# Side-chain swaps in a minibinder for a Pandoraea hydratase

The target was 2-hydroxyhexa-2,4-dienoate hydratase from Pandoraea.

Target sequence: MFETPTVESLAQLLADTRRGDTPIASPAPALLPVDFDAAYAVQLRTLDLLGETIAAWKVGAKTPMDLPNCAPIPASVVSDAGCTLALGDFFRPGLELEIAFRLARDIKPGIYDEREALMFVGETLVTIEITDSRFATSGLDSRFTLADLQNNGALVIGSGRAYDASLDYLTPKLTFSLDGVNIAPADTGFNTGGDPRTLLTWLVNHNGKRGITMHAGAVITCGSCLGMLPARGAGVLRGTIDGIGEASVTLK

Starting binder sequence: MMSEWNLRARLAYFIARARRRGDEEALELLLRAKEEGDLDLMSMVVELMEEAMRNSGDDDDDFYY

Predicted structure:
Amino acid sequence: MFETPTVESLAQLLADTRRGDTPIASPAPALLPVDFDAAYAVQLRTLDLLGETIAAWKVGAKTPMDLPNCAPIPASVVSDAGCTLALGDFFRPGLELEIAFRLARDIKPGIYDEREALMFVGETLVTIEITDSRFATSGLDSRFTLADLQNNGALVIGSGRAYDASLDYLTPKLTFSLDGVNIAPADTGFNTGGDPRTLLTWLVNHNGKRGITMHAGAVITCGSCLGMLPARGAGVLRGTIDGIGEASVTLK
Amino acid sequence: MMSEWNLRARLAYFIARARRRGDEEALELLLRAKEEGDLDLMSMVVELMEEAMRNSGDDDDDFYY
């Protein structure tokens, strides 16, 4: 009897794929996690197989009415702004600009309301997420995507400021440019998953239920304020979020 | 229990949705609720929009996350 053969097999496949240069063409249907809890187990097992530590978390939702989801972000793919990333290191790179929080203190497992959860936050900052997929096929069951670290490829940590409850977290003014040319879509400046602070609170409680301590210094990136833009070419990518800060990365 | 932050996020979501769809009637109602700043009105309008979205079968298939 194989108690977790699907979790182990999918985690090993995703770990091997992250190390290699060929995406998964067609995942066998038997690899599909039986539920979201199994998909979350695949995330953690994948990082363990890679020997990774967790430097950040992503959290988001399709709409503010939907249940959020999350993924850990491996330390090896977290970089500071001003870094250089090779687009060829990703199978299907996309570009996202996000509001994030940095924890000032460890968060032990527990149940926290929004006010309590925000007391652990030291800074609000800007991130650029490079999305990716270990699957060559699009339109897969969301349990595959969730298992695949919710399509994280990399995270670029920008500048920020001390947490300030008065900032506009819902409809911030932003810029996003490649080599100085605006690439931000019209009608941007909102996070379809809702308020980053509500998403942070959900993540803290979700991880608490799983027995996970989130450590001081960890960055929680809370979903794009401008959707996802396919990465199509090289250049200096720069984003700003008024009142918070900026992030940049050279794409080669 | 829905916090004020979540309620305002839902309002912002539906405003953006109404703009993309060109739904001027929905947009007018949503912007009025936002300008008035009344949480009960916001809640009522948001509930109306959520119910309309569920009943229409329209979804956000065109969105990237």
């Amino acid at each position: 009897m194989f108690e977790t053969p699907t979790v182990e097999s999918l985690a090993q496949l995703l770990a091997d794929t992250r190390r290699g240069d060929t995406p998964i063409a067609s995942p066998a249907p038997a690899l599909l996690p039986v539920d979201f809890d199994a998909a979350y187990a695949v995330q953690l097992r994948t990082l363990d197989l890679l020997g990774e530590t967790i430097a950040a978390w992503k959290v988001g939702a399709k709409t503010p009415m939907d249940l959020p989801n999350c993924a850990p972000i491996p330390a090896s793919v977290v970089s500071d702004a001003g870094c250089t990333l090779a687009l060829g290191d990703f199978f299907r790179p996309g570009l996202e600009l996000e509001i994030a929080f940095r924890l000032a203190r460890d968060i032990k497992p527990g149940i926290y309301d929004e006010r309590e959860a925000l007391m652990f936050v030291g800074e609000t900052l800007v991130t650029i997420e490079i999305t990716d997929s270990r699957f060559a096929t699009s339109g897969l069951d969301s349990r595959f995507t969730l298992a695949d670290l919710q399509n994280n490829g990399a995270l670029v940590i920008g500048s920020g400021r001390a947490y300030d409850a008065s900032l506009d977290y819902l409809t911030p003014k932003l810029t996003f440019s490649l080599d100085g040319v605006n690439i931000a879509p019209a009608d941007t400046g909102f996070n379809t998953g809702g308020d980053p602070r509500t998403l942070l609170t959900w993540l803290v409680n979700h991880n608490g239920k799983r027995g996970i301590t989130m450590h001081a210094g960890a960055v929680i990136t809370c979903g794009s304020c401008l959707g996802m833009l396919p990465a199509r070419g090289a250049g200096v990518l720069r984003g700003t979020i008024d009142g918070i800060g900026e992030a940049s990365v050279t794409l080669k | 229990m829905m916090s004020e932050w979540n309620l305002r996020a839902r309002l912002a979501y539906f405003i953006a949705r109404a703009r993309r769809r060109g739904d001027e009637e929905a947009l007018e109602l949503l912007l009025r609720a936002k300008e008035e700043g009344d949480l009960d009105l916001m809640s009522m309008v948001v509930e109306l929009m959520e119910e309309a979205m569920r009943n229409s079968g329209d979804d956000d298939d065109d969105f990237y996350y």

All structures and outcomes below are computed predictions, and none was checked by experiment.

## R8K

The first candidate replaced R8, in the binder's first helix, with lysine. The arginine had only grazed the target's L170.

The predicted interaction kept about the strength of the parent sequence, meaning the best design so far, and the swap was set aside. K8 grazed L170 in the same way. Both side chains are long and positively charged, and so marginal a contact probably could not distinguish them.

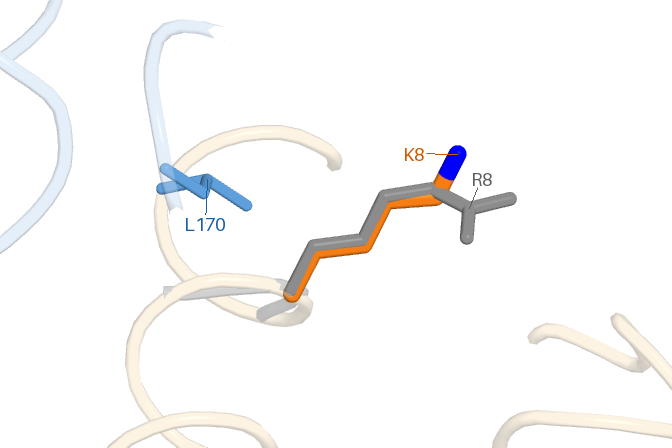
R8K beside the target's L170, with the old side chain in gray, the new one in orange and the target residue in blue. Dashes in these pictures mark polar contacts in a single prediction; some don't hold up in repeat predictions, and the text doesn't count them.

## S56A

S56, in the binder's third helix, had no lasting contact with the target and was changed to alanine.

Benchmarked against the parent sequence, the candidate ranked about equally for predicted binding and was not kept. A56 also stayed clear of the target. Alanine generally suits a helix better than serine does, but no benefit showed here.

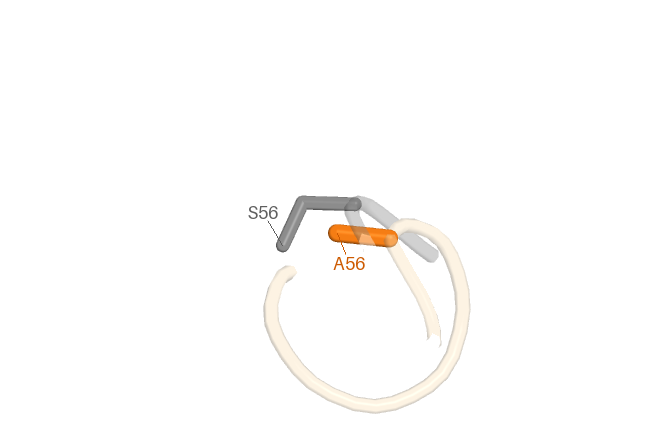
S56A, with no target residue near enough to be drawn.

## N6H

In the first helix, the binder's N6 formed a hydrogen bond to the backbone of the target's P64. This candidate put histidine in its place.

The swap weakened predicted binding severely and was discarded. The variant could not be placed on the target with confidence, so its contacts were unknown. A backbone carbonyl needs a donor at a suitable distance and angle, and the bulkier imidazole may have been unable to fit where the small amide had.

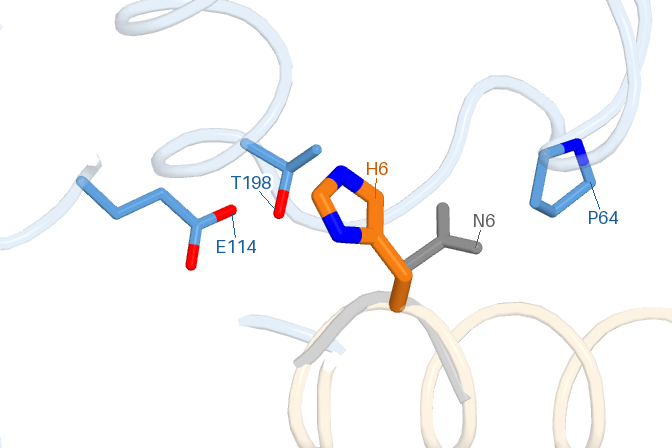
N6H laid onto the earlier design's pose, with the target's P64, E114 and T198.

## R10M

The binder's R10, one helical turn further along, lay against the target's P64 and M65. It was swapped for methionine.

Incorporating R10M reduced predicted affinity, so arginine stayed. M10 still rested on both residues, and the contacts therefore did not explain the loss. Arginine combines a nonpolar stem with a charged, water-friendly tip, which may suit this position better than a wholly nonpolar chain.

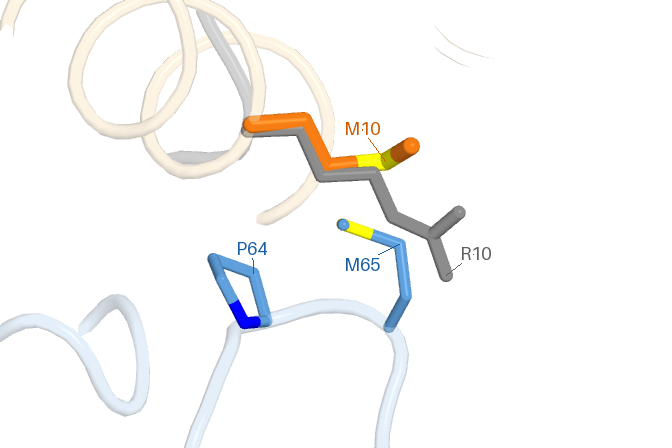
R10M with the target's P64 and M65.

## A9G

A9, on the binder's first helix, sat against the target's P64 and G194. Changing it to glycine removed its methyl group.

With A9G introduced, predicted affinity rose, and this candidate became the parent sequence. G9 only brushed P64, L170, G194 and D195, but new packing appeared elsewhere: the binder's N6 met the target's T198, and the binder's Y64 met the target's G227. Glycine usually costs a helix some stability. Here, losing the methyl may have let the helix settle more closely against the target, outweighing that cost.

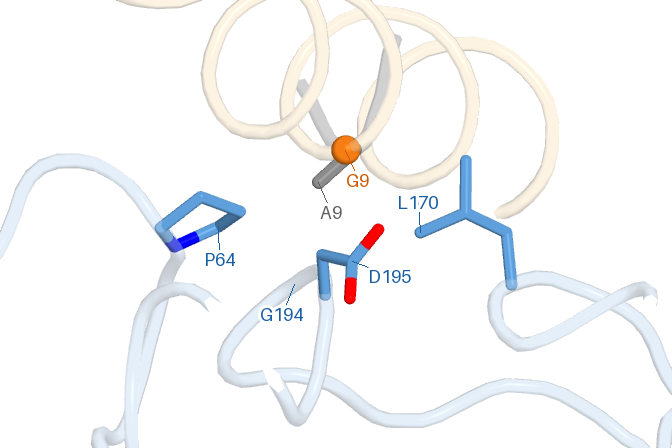
A9G with the target's P64, L170, G194 and D195.

## L41R

L41, in the binder's third helix, did not engage the target consistently. The next candidate carried arginine there.

Its modelled interaction was about as strong as that of the parent sequence, and the swap was not adopted. R41 found no target partner either. The recently gained contact between the binder's Y64 and the target's G227 disappeared, which suggested that this contact mattered little by itself.

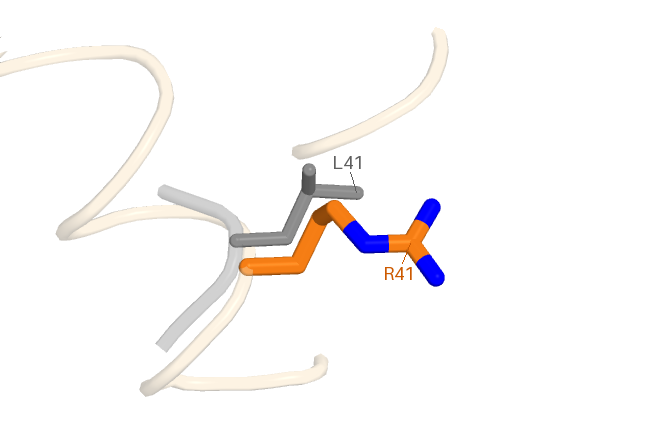
L41R, with no target residue close enough to be shown.

## D60G

D60 belonged to a run of aspartates in the binder's C-terminal loop and made only glancing contact with the target's K62. It was replaced with glycine.

Compared with the parent sequence, the candidate ranked higher for predicted binding. It became the new parent, carrying both A9G and D60G.

G60 lightly touched the target's K62 and T63, while its neighbours made the firmer gains. The backbone of the binder's D59 formed a hydrogen bond with K62, and the binder's D61 formed a salt bridge with the same lysine. Meanwhile, the binder's Y13 lost its packing against the target's F190. Glycine permits backbone angles that other residues disfavor, so it may have let the loop fit around K62. Removing a charge from a crowded acidic stretch could also have helped.

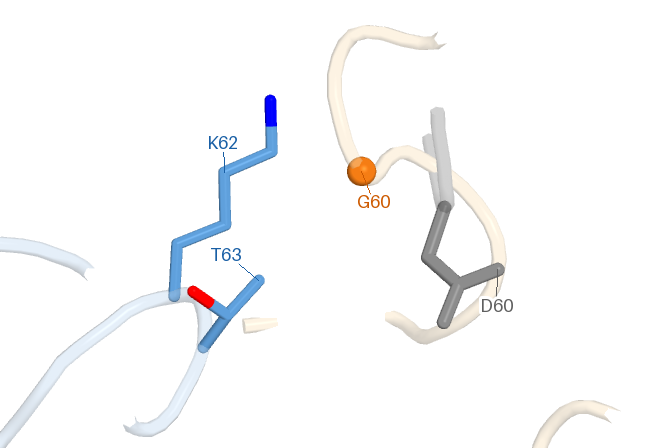
D60G with the target's K62 and T63.

## R10M in the A9G/D60G background

Methionine was tried again at binder position 10, now alongside the two glycines. R10 still lay against the target's P64 and M65.

The effect was to weaken predicted binding, and the swap was dropped. As before, M10 kept both contacts. The same loss in two backgrounds strengthened the inference that arginine supplied something beyond simple packing.

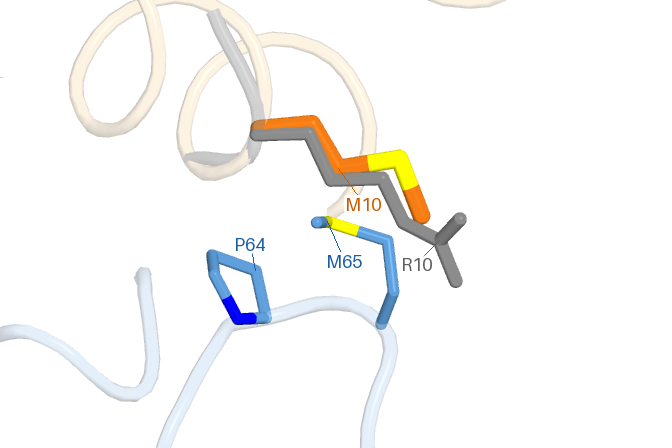
R10M in the A9G/D60G background, with the target's P64 and M65.

## D61R

The binder's loop residue D61 was salt-bridged to the target's K62. Swapping it for arginine reversed its charge.

Incorporating D61R did not appreciably alter predicted affinity, and the parent sequence stood. The salt bridge was gone, and R61 placed a positive charge near the lysine. Ion pairs in flexible, water-exposed loops often contribute little, which may explain the tolerance. It also suggested that this bridge was not the main source of the gain from D60G.

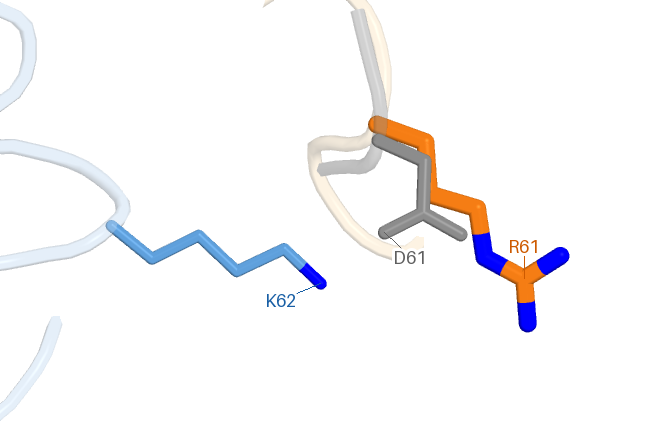
D61R with the target's K62.

## W5R

W5, near the start of the binder's first helix, nestled against the target's E114, L118, D195 and R197. This candidate substituted arginine.

With W5R introduced, predicted affinity fell sharply, and the candidate was discarded. R5 formed salt bridges with the target's E114 and D195 and a hydrogen bond with T198, and it still lay against D195 and R197. However, it no longer packed on L118, and its charge sat close to that of R197. The hydrogen bond from the binder's S3 to E114 was also lost. Despite its charged residues, the site seemed to favor a ring covering the leucine and the nonpolar parts of the surrounding side chains.

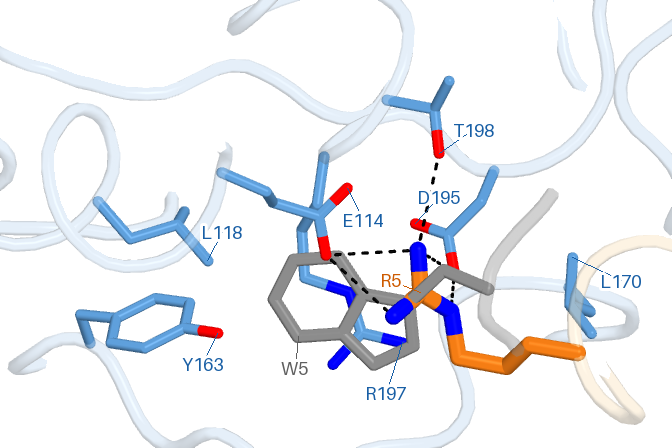
W5R with the target's E114, L118, Y163, L170, D195, R197 and T198.

## A12Q

A12, in the binder's first helix, just reached the target's T171. It was lengthened to glutamine.

The predicted interaction stayed at about the strength of the parent sequence, so alanine was retained. Q12 did pack against T171. There was apparently room for a longer side chain, but the added contact may only have offset the cost of holding it still.

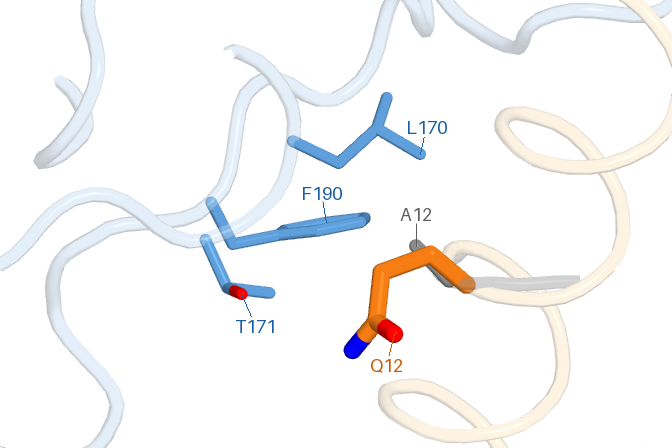
A12Q with the target's L170, T171 and F190.

## F14V

The binder's F14, also in the first helix, rested on the target's M65. It was changed to valine.

Against the parent sequence, this candidate ranked far lower for predicted binding and was not carried forward. V14 had no persistent contact with the target. Aromatic rings pack well against methionine, and valine was probably too short to reach it. Its branching near the backbone may also have suited the helix less well.

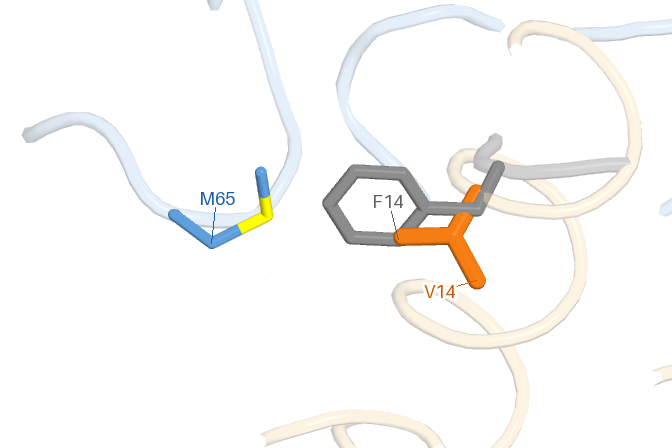
F14V with the target's M65.

## E50Y

E50 reached the target's M65 from the binder's third helix. The swap here was to tyrosine.

It left predicted binding essentially as it was, and glutamate stayed. Y50 lay against M65 too. Either the glutamate's stem or an aromatic ring seemed able to provide this contact, so a ring near M65 was not automatically an advantage.

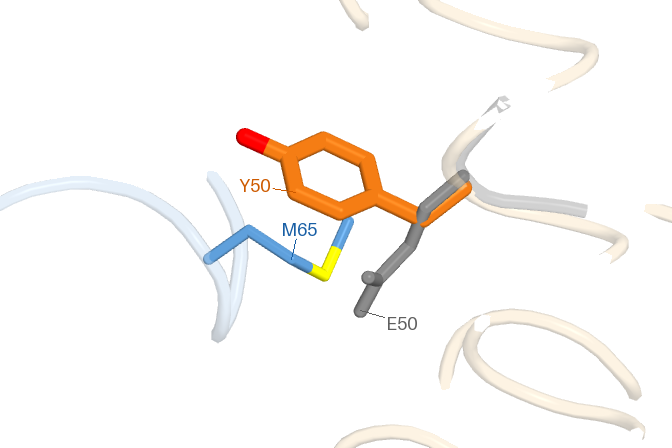
E50Y with the target's M65.

## W5F

This candidate put phenylalanine in place of the binder's W5, which packed against the target's E114, L118, D195 and R197.

Incorporating W5F made no real difference to predicted affinity, and tryptophan was kept. F5 preserved the packing with all four residues. Read alongside W5R, this suggested that a largely nonpolar ring mattered, whereas tryptophan's extra size and indole NH were dispensable.

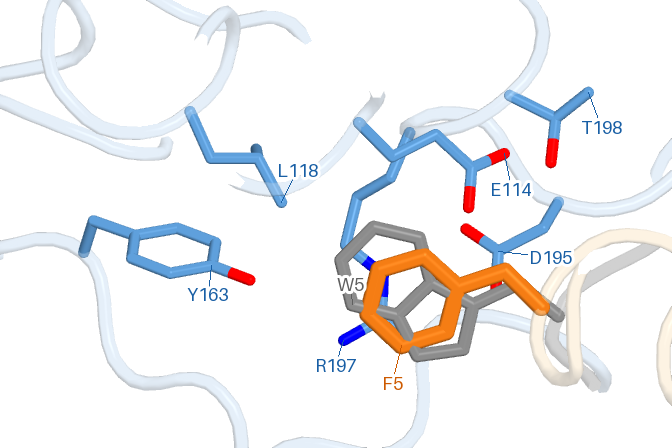
W5F with the target's E114, L118, Y163, D195, R197 and T198.

## D61E

The binder's D61, paired with the target's K62, was extended by one methylene group to glutamate.

With D61E introduced, predicted affinity held steady, and the parent sequence was unchanged. E61 maintained the salt bridge. Since aspartate, glutamate and arginine all fared alike, this position appeared largely indifferent to length and charge.

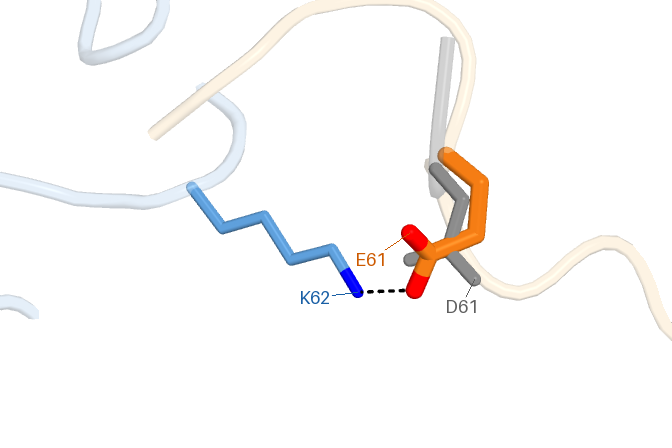
D61E with the target's K62.

## The resulting design

The best design carried A9G and D60G. It ranked far above the starting binder for predicted binding, and its interface was modelled with confidence.

Final binder sequence: MMSEWNLRGRLAYFIARARRRGDEEALELLLRAKEEGDLDLMSMVVELMEEAMRNSGDDGDDFYY

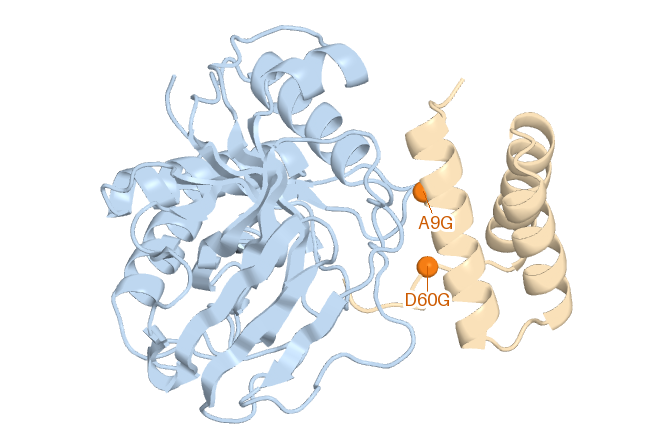
The whole final complex, with the target in pale blue, the binder in pale orange and the positions changed from the start as orange spheres.

## What this target wants from a binder

The predictions favored an interface built on the binder's first helix. Position 5 called for an aromatic ring, tryptophan or phenylalanine, against the target's E114, L118, D195 and R197, with the binder's S3 hydrogen-bonding to E114 nearby. Asparagine was preferred to histidine at position 6, although its original hydrogen bond was not among the final model's main contacts. Glycine was preferred to alanine at position 9.

The target's P64 and M65 formed a second anchor. The binder's R10 and Y13 covered both, while F14, E50 and M53 gathered around M65. The predictions favored arginine at 10 and a large ring at 14, but accepted glutamate or tyrosine at 50. Further along the first helix, the binder's A16 met the target's F190.

In the binder's C-terminal loop, the predictions favored glycine at 60, with D59 and D61 engaging the target's K62. The binder's F63 lay on the target's F190 and T192, and Y64 on M228. The binder's Y65 packed against the target's G60, A61 and K62, hydrogen-bonding to the backbones of the first two and to N69. These three aromatic residues were never varied, so their individual importance remained unknown.

The swaps predicted to be worth avoiding were arginine at binder position 5, histidine at 6, methionine at 10 and valine at 14, while those tried at 8, 12, 41, 56 and 61 made little difference. Overall, the predictions favored keeping the aromatic anchors and allowing room or flexibility nearby, and a salt bridge alone was a poor guide to a better design.